The starting design was a 63-residue minibinder whose two helices, joined by a short loop, lay against a mostly helical face of an esterase from Leeia.

Target sequence: MLIYLHGFQSSPRSWKAVQLGQYLAGQARSDYRVPALPSRPMAAADALTQLIEAQQTPLCLIGSSLGGFYSLWLAERYGLPAILINPGIHAARDLGRFQGHNVNPYTGEHYTLNELDLAVWQAMEVPVTRPERYWLMTQEGDEVLNYREGVSKLAGARQTVEAGGDHSFVGFERFFPEILTFAEQYACLPRRG

Starting binder sequence: MKTEAEQDREDLRLLVRFIIDFAKEFGGSGDPEAFAILQALLRLYRELEERVEASEAAERAAQ

Modelled complex:
């Protein structure tokens, strides 16, 4: 099972999630899930832990931006492999400017972020102890996040670092065969705590 | 002399400060128990917040 985690103020209709799903369907793969993530981090954490703990098949995570941040947190928590695409590393710092009232432009959801939401993101920022299970994919031209933070955090992991590009990860589809191979090779059952 | 509602509002502010300090001190450890404690503190926060809201609504209705 490959689970795609979308970014902040996004949805399962993210073009990366949709394109990957189309590729996997063309490979006769039906074991692909793209959960809609709650905007507030404790609700997201609850939904994701419930989803993962309900699975009885080998898992691999793949996430972009904030979804990459969540993927790393879950991967360390459950002993799972993860593919991290232009990942956020310091979500509490990066999302602090969104305190107050917000509207998700994809879903129309109204929500409020406060200091406690930032505290949850701070608590989800964990050390990397199993770098051999991870694949960082990042582009140096990312205008939203500093790619060097991902490179540093994931030292010892497989890394694809491309000159140019942007936060959306230009040319993501080039990696679909390797993403499938990685998932098939590394997917494992979540560890129970 | 503080009313019950005034004490609850003060307790709520103190709890918020404690949660933030706890997350800062222990959140980045990766310890599942630290995260479980944070979840429990957030549940307590919601319960106290609901009580404060009920007390404030009762005070407005009594005007």
């Amino acid at each position: 099972m490959l689970i795609y985690l979308h970014g902040f103020q996004s949805s399962p209709r993210s073009w990366k999630a949709v394109q990957l799903g189309q590729y996997l369907a063309g490979q006769a793969r039906s074991d692909y899930r793209v959960p809609a993530l709650p905007s507030r981090p404790m609700a997201a954490a609850d939904a994701l832990t419930q989803l993962i703990e309900a699975q009885q098949t080998p898992l691999c995570l793949i996430g972009s931006s904030l979804g990459g941040f969540y993927s790393l947190w879950l991967a360390e928590r459950y002993g799972l492999p993860a593919i991290l695409i232009n990942p956020g590393i310091h979500a509490a710092r990066d999302l602090g400017r969104f305190q107050g009232h917000n509207v998700n432009p994809y879903t129309g959801e109204h929500y409020t972020l406060n200091e406690l939401d930032l505290a949850v993101w701070q608590a989800m920022e964990v050390p990397v102890t199993r770098p051999e299970r991870y694949w960082l994919m990042t582009q140096e031209g990312d205008e939203v996040l500093n790619y060097r933070e991902g490179v540093s955090k994931l030292a010892g992991a497989r890394q694809t670092v491309e000159a140019g590009g942007d936060h959306s990860f230009v040319g993501f589809e080039r990696f679909f065969p390797e993403i499938l191979t990685f998932a098939e090779q590394y997917a494992c059952l979540p560890r129970r705590g | 002399m503080k009313t019950e509602a005034e004490q609850d509002r003060e307790d709520l502010r103190l709890l918020v400060r404690f949660i933030i300090d706890f997350a800062k001190e222990f959140g980045g450890s990766g310890d599942p128990e630290a995260f479980a404690i944070l979840q429990a503190l957030l549940r307590l926060y919601r319960e106290l917040e609901e009580r404060v809201e009920a007390s404030e609504a009762a005070e407005r209705a009594a005007q």

On the binder's first helix, V16 and I19 rested against target L116, I20 against target E115, and A23 against target A119. On the second, F35 sat among target M42, A45, W73, A123 and M124. Binder L38, L42 and Y45 between them covered target V120, M42 and L116, while Q39 hydrogen-bonded to target D46.

All structures and binding changes were computed rather than measured, with each variant judged by its modelled interface. Each trial applied one or more swaps to the baseline, the best design up to that point.

## Trial 1

V16L/L38Y ranked far lower than the starting design. Binder V16 had touched target L116, and L38 target V120, but the variant could not be placed reliably. The larger side chains may have crowded this nonpolar surface, although neither was tested alone.

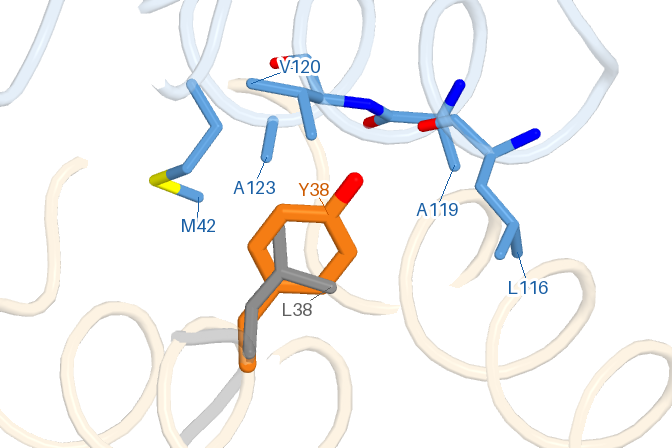
L38Y laid onto the earlier pose (old side chain gray, new orange), with target M42, L116, V120 and A123 in blue. Throughout, dashed lines are the polar contacts of just the one model drawn; the text goes by what most predictions agree on, which may be fewer bonds.

## Trial 2

I19D/F35M/L42Q/Y45P was predicted to weaken binding greatly, and no dependable arrangement emerged. The swaps put charged or polar groups where binder I19 and L42 had met target L116, removed the F35 ring, and introduced proline into a helix. Any of these could have been costly.

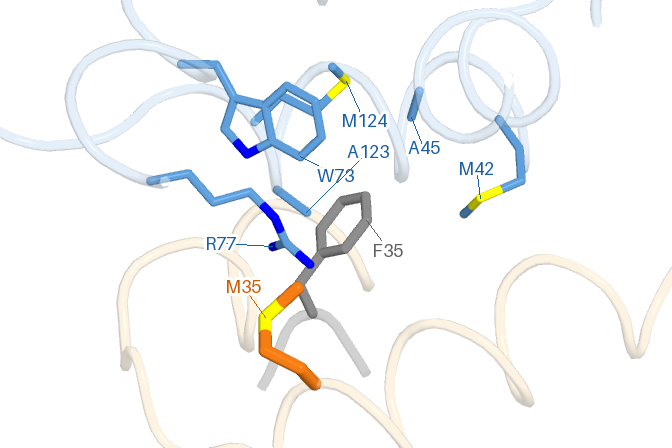
F35M on the earlier pose, among target M42, A45, W73 and M124.

## Trial 3

S29T/F35L underperformed badly in silico, leaving the binder's position uncertain. Binder S29 had only grazed target P127, whereas F35 had occupied a broad hydrophobic patch. Leucine may have covered that patch poorly, but the loop swap could also have contributed.

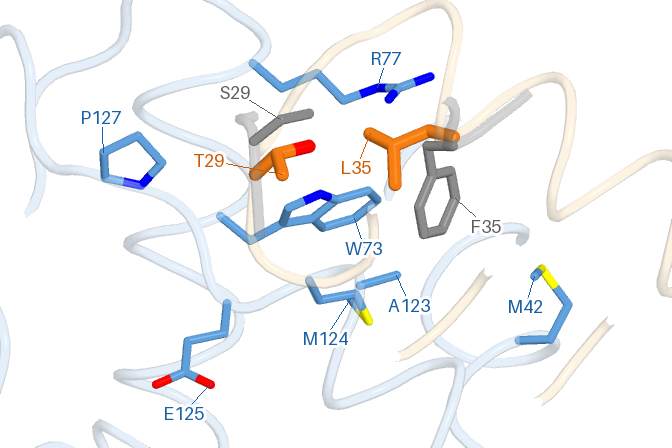
S29T/F35L on the earlier pose, with target M42, W73, M124 and P127.

## Trial 4

With S29P/D31N, expected affinity fell sharply, and the binder found no convincing placement. Binder S29 had been marginal to the interface and D31 had no stable target partner, so the contacts did not explain the loss.

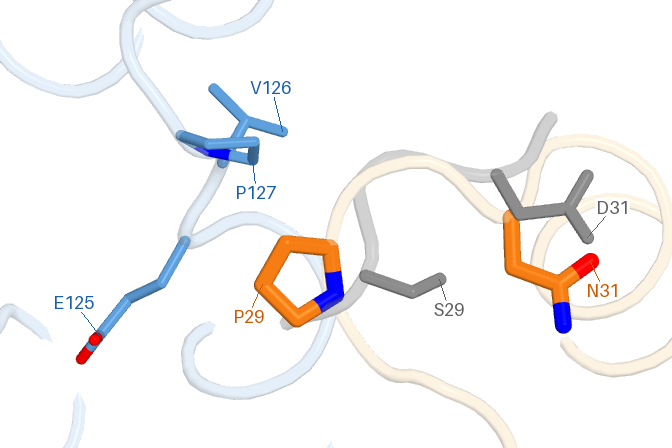
S29P/D31N near target E125, V126 and P127.

## Trial 5

F35D/Y45N ranked far below the baseline, which was still the starting design. Small polar side chains replaced the binder rings that had met target W73 and L116, and no reliable complex resulted. Burying aspartate in the hydrophobic patch was probably unfavorable, though its effect was not isolated.

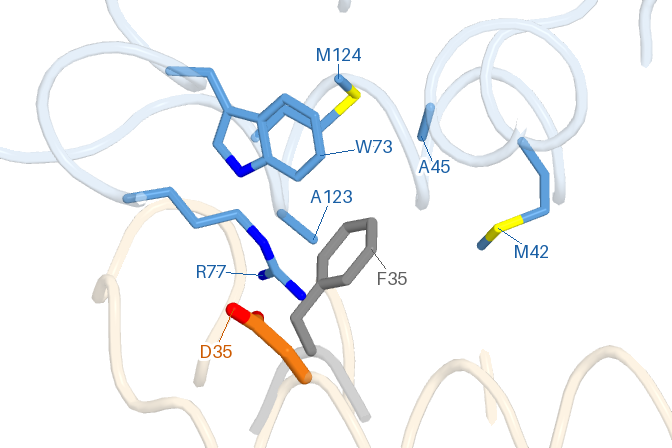
F35D on the earlier pose, with target M42, W73, A123 and M124.

## Trial 6

Q39K was predicted to strengthen binding and became the baseline. Lysine kept glutamine's contact with target M42 and turned the hydrogen bond to target D46 into a salt bridge. Its hydrocarbon stem and charged tip seemed to suit these neighboring nonpolar and acidic residues. Binder F35 also gained contact with target V120.

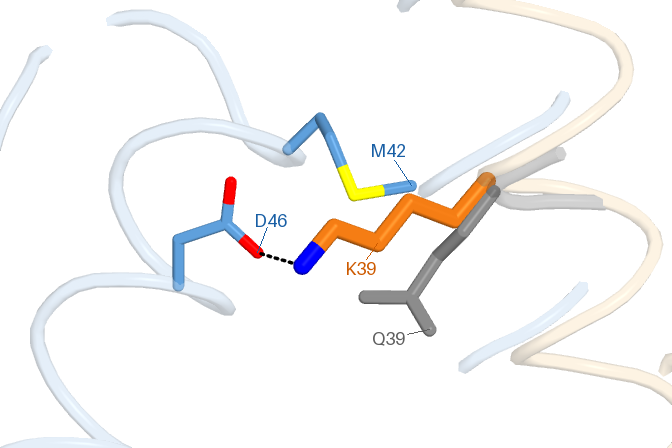
Q39K beside target M42 and D46.

## Trial 7

I19L/P32G ranked lower and was set aside. Binder residue 19 still met target L116, and residue 32 still brushed target R77, so the contacts offered no explanation. Glycine may have loosened the beginning of the second helix.

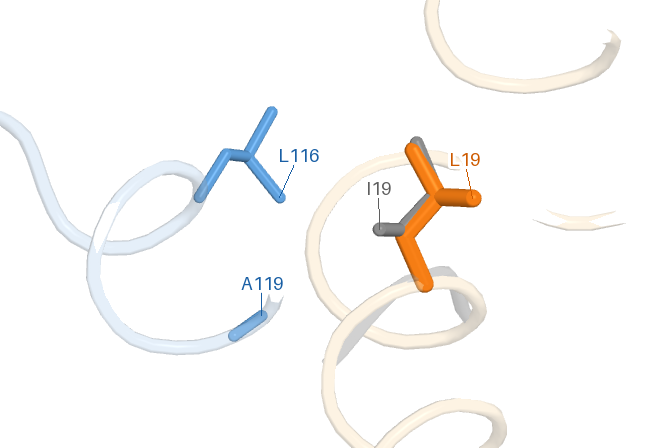
I19L beside target L116 and A119.

## Trial 8

I19L/S29P/L38M/L42W outperformed the baseline in silico, and all four swaps were carried forward. The binder shifted, with W42 reaching target R40 as well as M42 and L116, and binder residue 38 moving from target V120 to M42. Binder L19 stayed on target L116, while P29 lay at the edge of target E76 and R77. Binder F35 gained target T49 but lost V120 and A123.

Tryptophan's broad ring may have suited the long arginine and methionine side chains, but no single swap could be credited. I19L and S29P had both appeared in losing variants, which suggested that the accompanying swaps mattered.

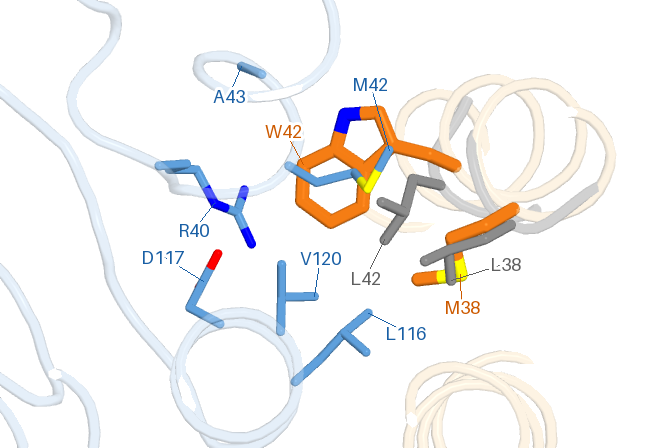
L38M/L42W with the old binder laid onto the new pose, near target R40, M42, L116 and V120.

## Trial 9

E25R/F26H/Y45V/R46L was expected to reduce affinity and was not kept. Histidine lost the contacts of binder F26 with target V120, A123 and M124. Valine gave up the hydrogen bonds from binder Y45 to target R40 and N114, and scarcely reached L116. These losses plausibly outweighed any relief from removing binder R46 near the like-charged target R40. Binder residue 25 had no lasting partner in either form.

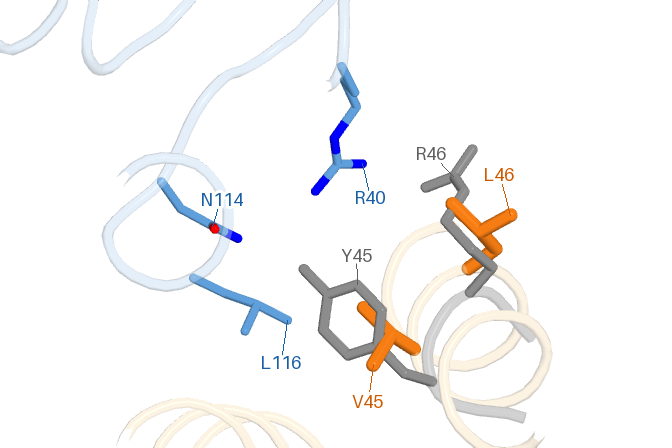
Y45V/R46L with target R40, N114 and L116.

## Trial 10

I20T/G30S ranked higher and became the new baseline. Binder I20 had lain against target E115, L116 and A119; threonine kept E115 and hydrogen-bonded to the L116 backbone. Where binder G30 had made no stable contact, serine formed hydrogen bonds to target W73 and the A123 backbone. Both small hydroxyl side chains appeared to satisfy polar groups bordering the hydrophobic surface, though their separate contributions were unknown.

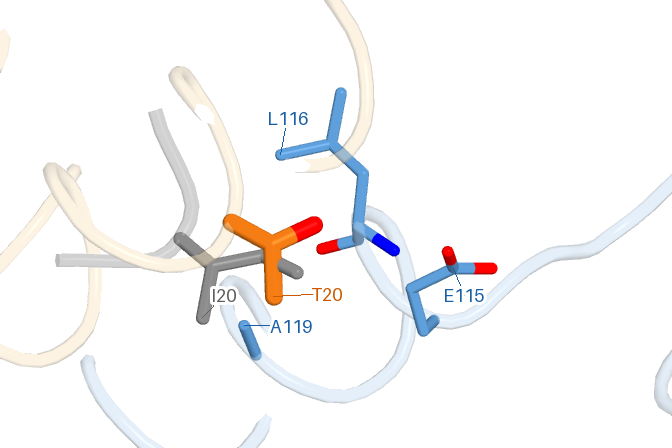
I20T beside target E115, L116 and A119.

## Trial 11

G27V lowered predicted affinity, so glycine stayed. Its faint contact with target A123 disappeared, and binder P29 lost target A45 and W73, although other contacts formed along the helices. A branched side chain may have disfavored the loop shape that glycine allowed.

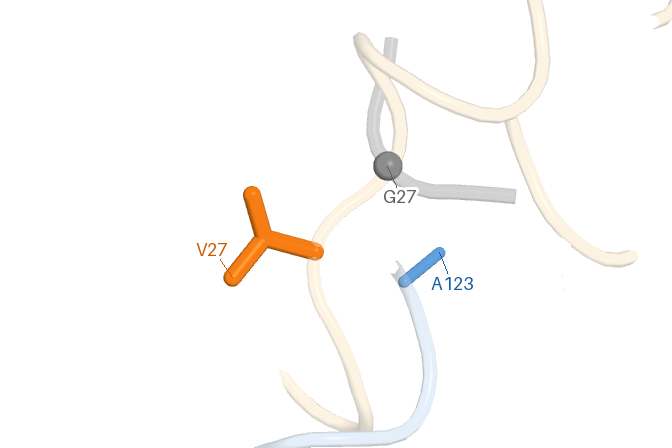
G27V near target A123.

## Trial 12

K24A/G27V/S30L/W42M fell far behind the baseline in silico. Binder L30 leaned on target R77 but lacked serine's hydrogen bonds, and A24 lost lysine's contact with target A119. Methionine at binder position 42 exchanged target R40 for L116. Although binder V27 met target A123 and K39 regained a salt bridge to target D46, P29 lost much of its packing. Disruption of the loop was one plausible cause.

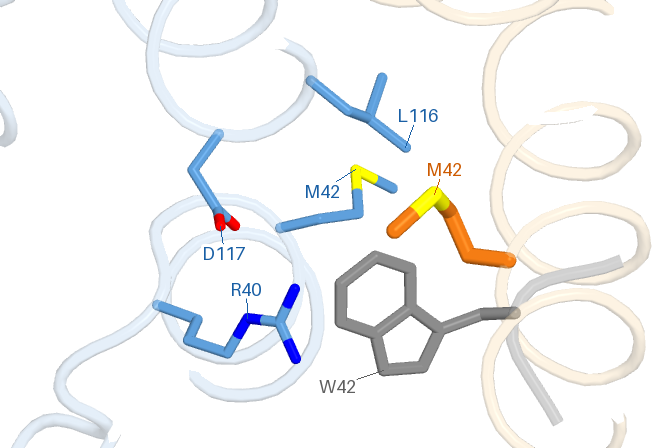
W42M with target R40, M42, L116 and D117.

## Trial 13

P32A was predicted to weaken binding and was dropped. Binder P32 had no consistent target contact, and alanine only skimmed target R77. Binder D31 gained a salt bridge to that arginine, but P29 again lost target A45 and W73. Proline's rigidity may therefore have helped position the adjacent loop.

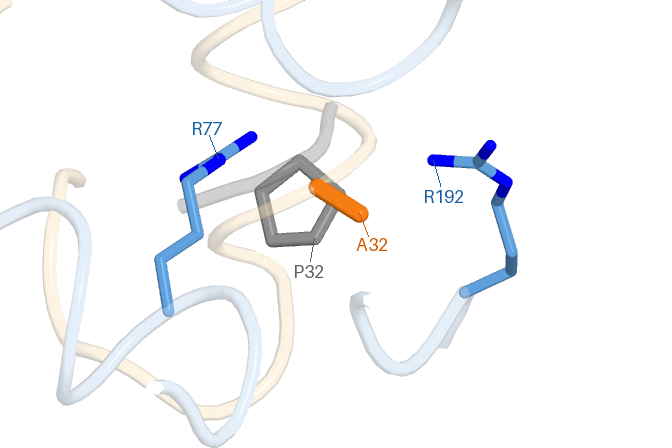
P32A near target R77 and R192.

## Trial 14

For L19R/Y45W, the ranking dropped steeply and the binder could not be positioned with confidence. Arginine brought a charge to where binder L19 had met target L116. Tryptophan added bulk and removed the hydroxyl of binder Y45, which had hydrogen-bonded to target R40 and N114. Either swap could have been responsible, and neither was kept.

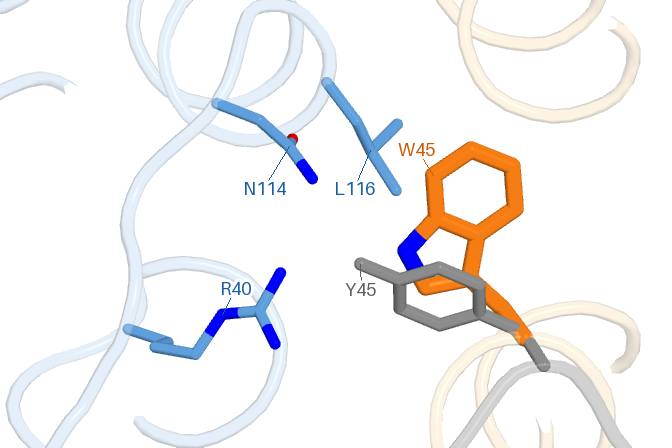
Y45W with target R40, N114 and L116.

## Trial 15

P32L/E49R was expected to reduce affinity greatly and was discarded. Reversing the charge of binder E49 removed its salt bridge to target R40, while binder residue 32 remained off the interface. The binder shifted, and its W42 also lost target R40. Charge repulsion, loss of the proline, or both may have contributed.

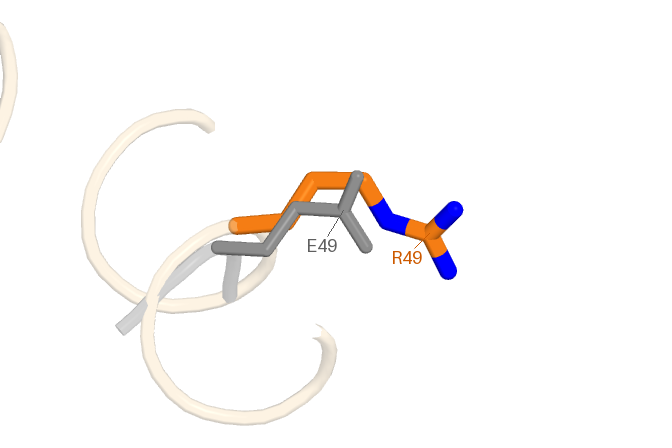
E49R with the old binder laid onto the new pose and no target residue close enough to draw.

## Final design

The best design came from trial 10. It carried I19L/I20T/S29P/G30S/L38M/Q39K/L42W, ranked far above the start and had a confidently predicted interface.

Final binder sequence: MKTEAEQDREDLRLLVRFLTDFAKEFGGPSDPEAFAIMKALWRLYRELEERVEASEAAERAAQ

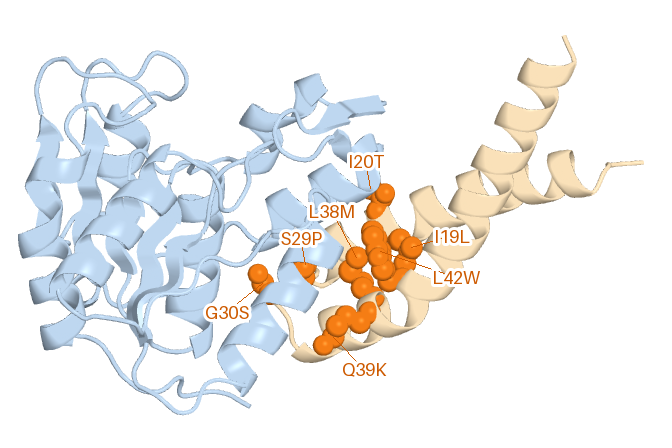
The final complex, with the target pale blue, the binder pale orange and side chains that differ from the start as orange spheres.

The predictions favored a hydrophobic center, with binder L19 on target L116 and binder F35, M38 and W42 around target M42. At its edges they favored complementary polar groups: binder K39 beside target D46 (a packing contact in the final model), Y45 hydrogen-bonded to target R40 and N114, and E49 paired with target R40. Small hydroxyl side chains at binder positions 20 and 30 reached the target backbone. In and beside the binder's loop, P29 lay against target W73 and M124, apparently supported by G27 and P32.

Only Q39K, G27V and P32A were tested alone, so the other preferences were inferred from combined swaps. With that limit, the predictions argued against replacing binder G27, P32, F35 or Y45, putting a charge at binder position 19, or presenting a positive residue at binder position 49 to target R40.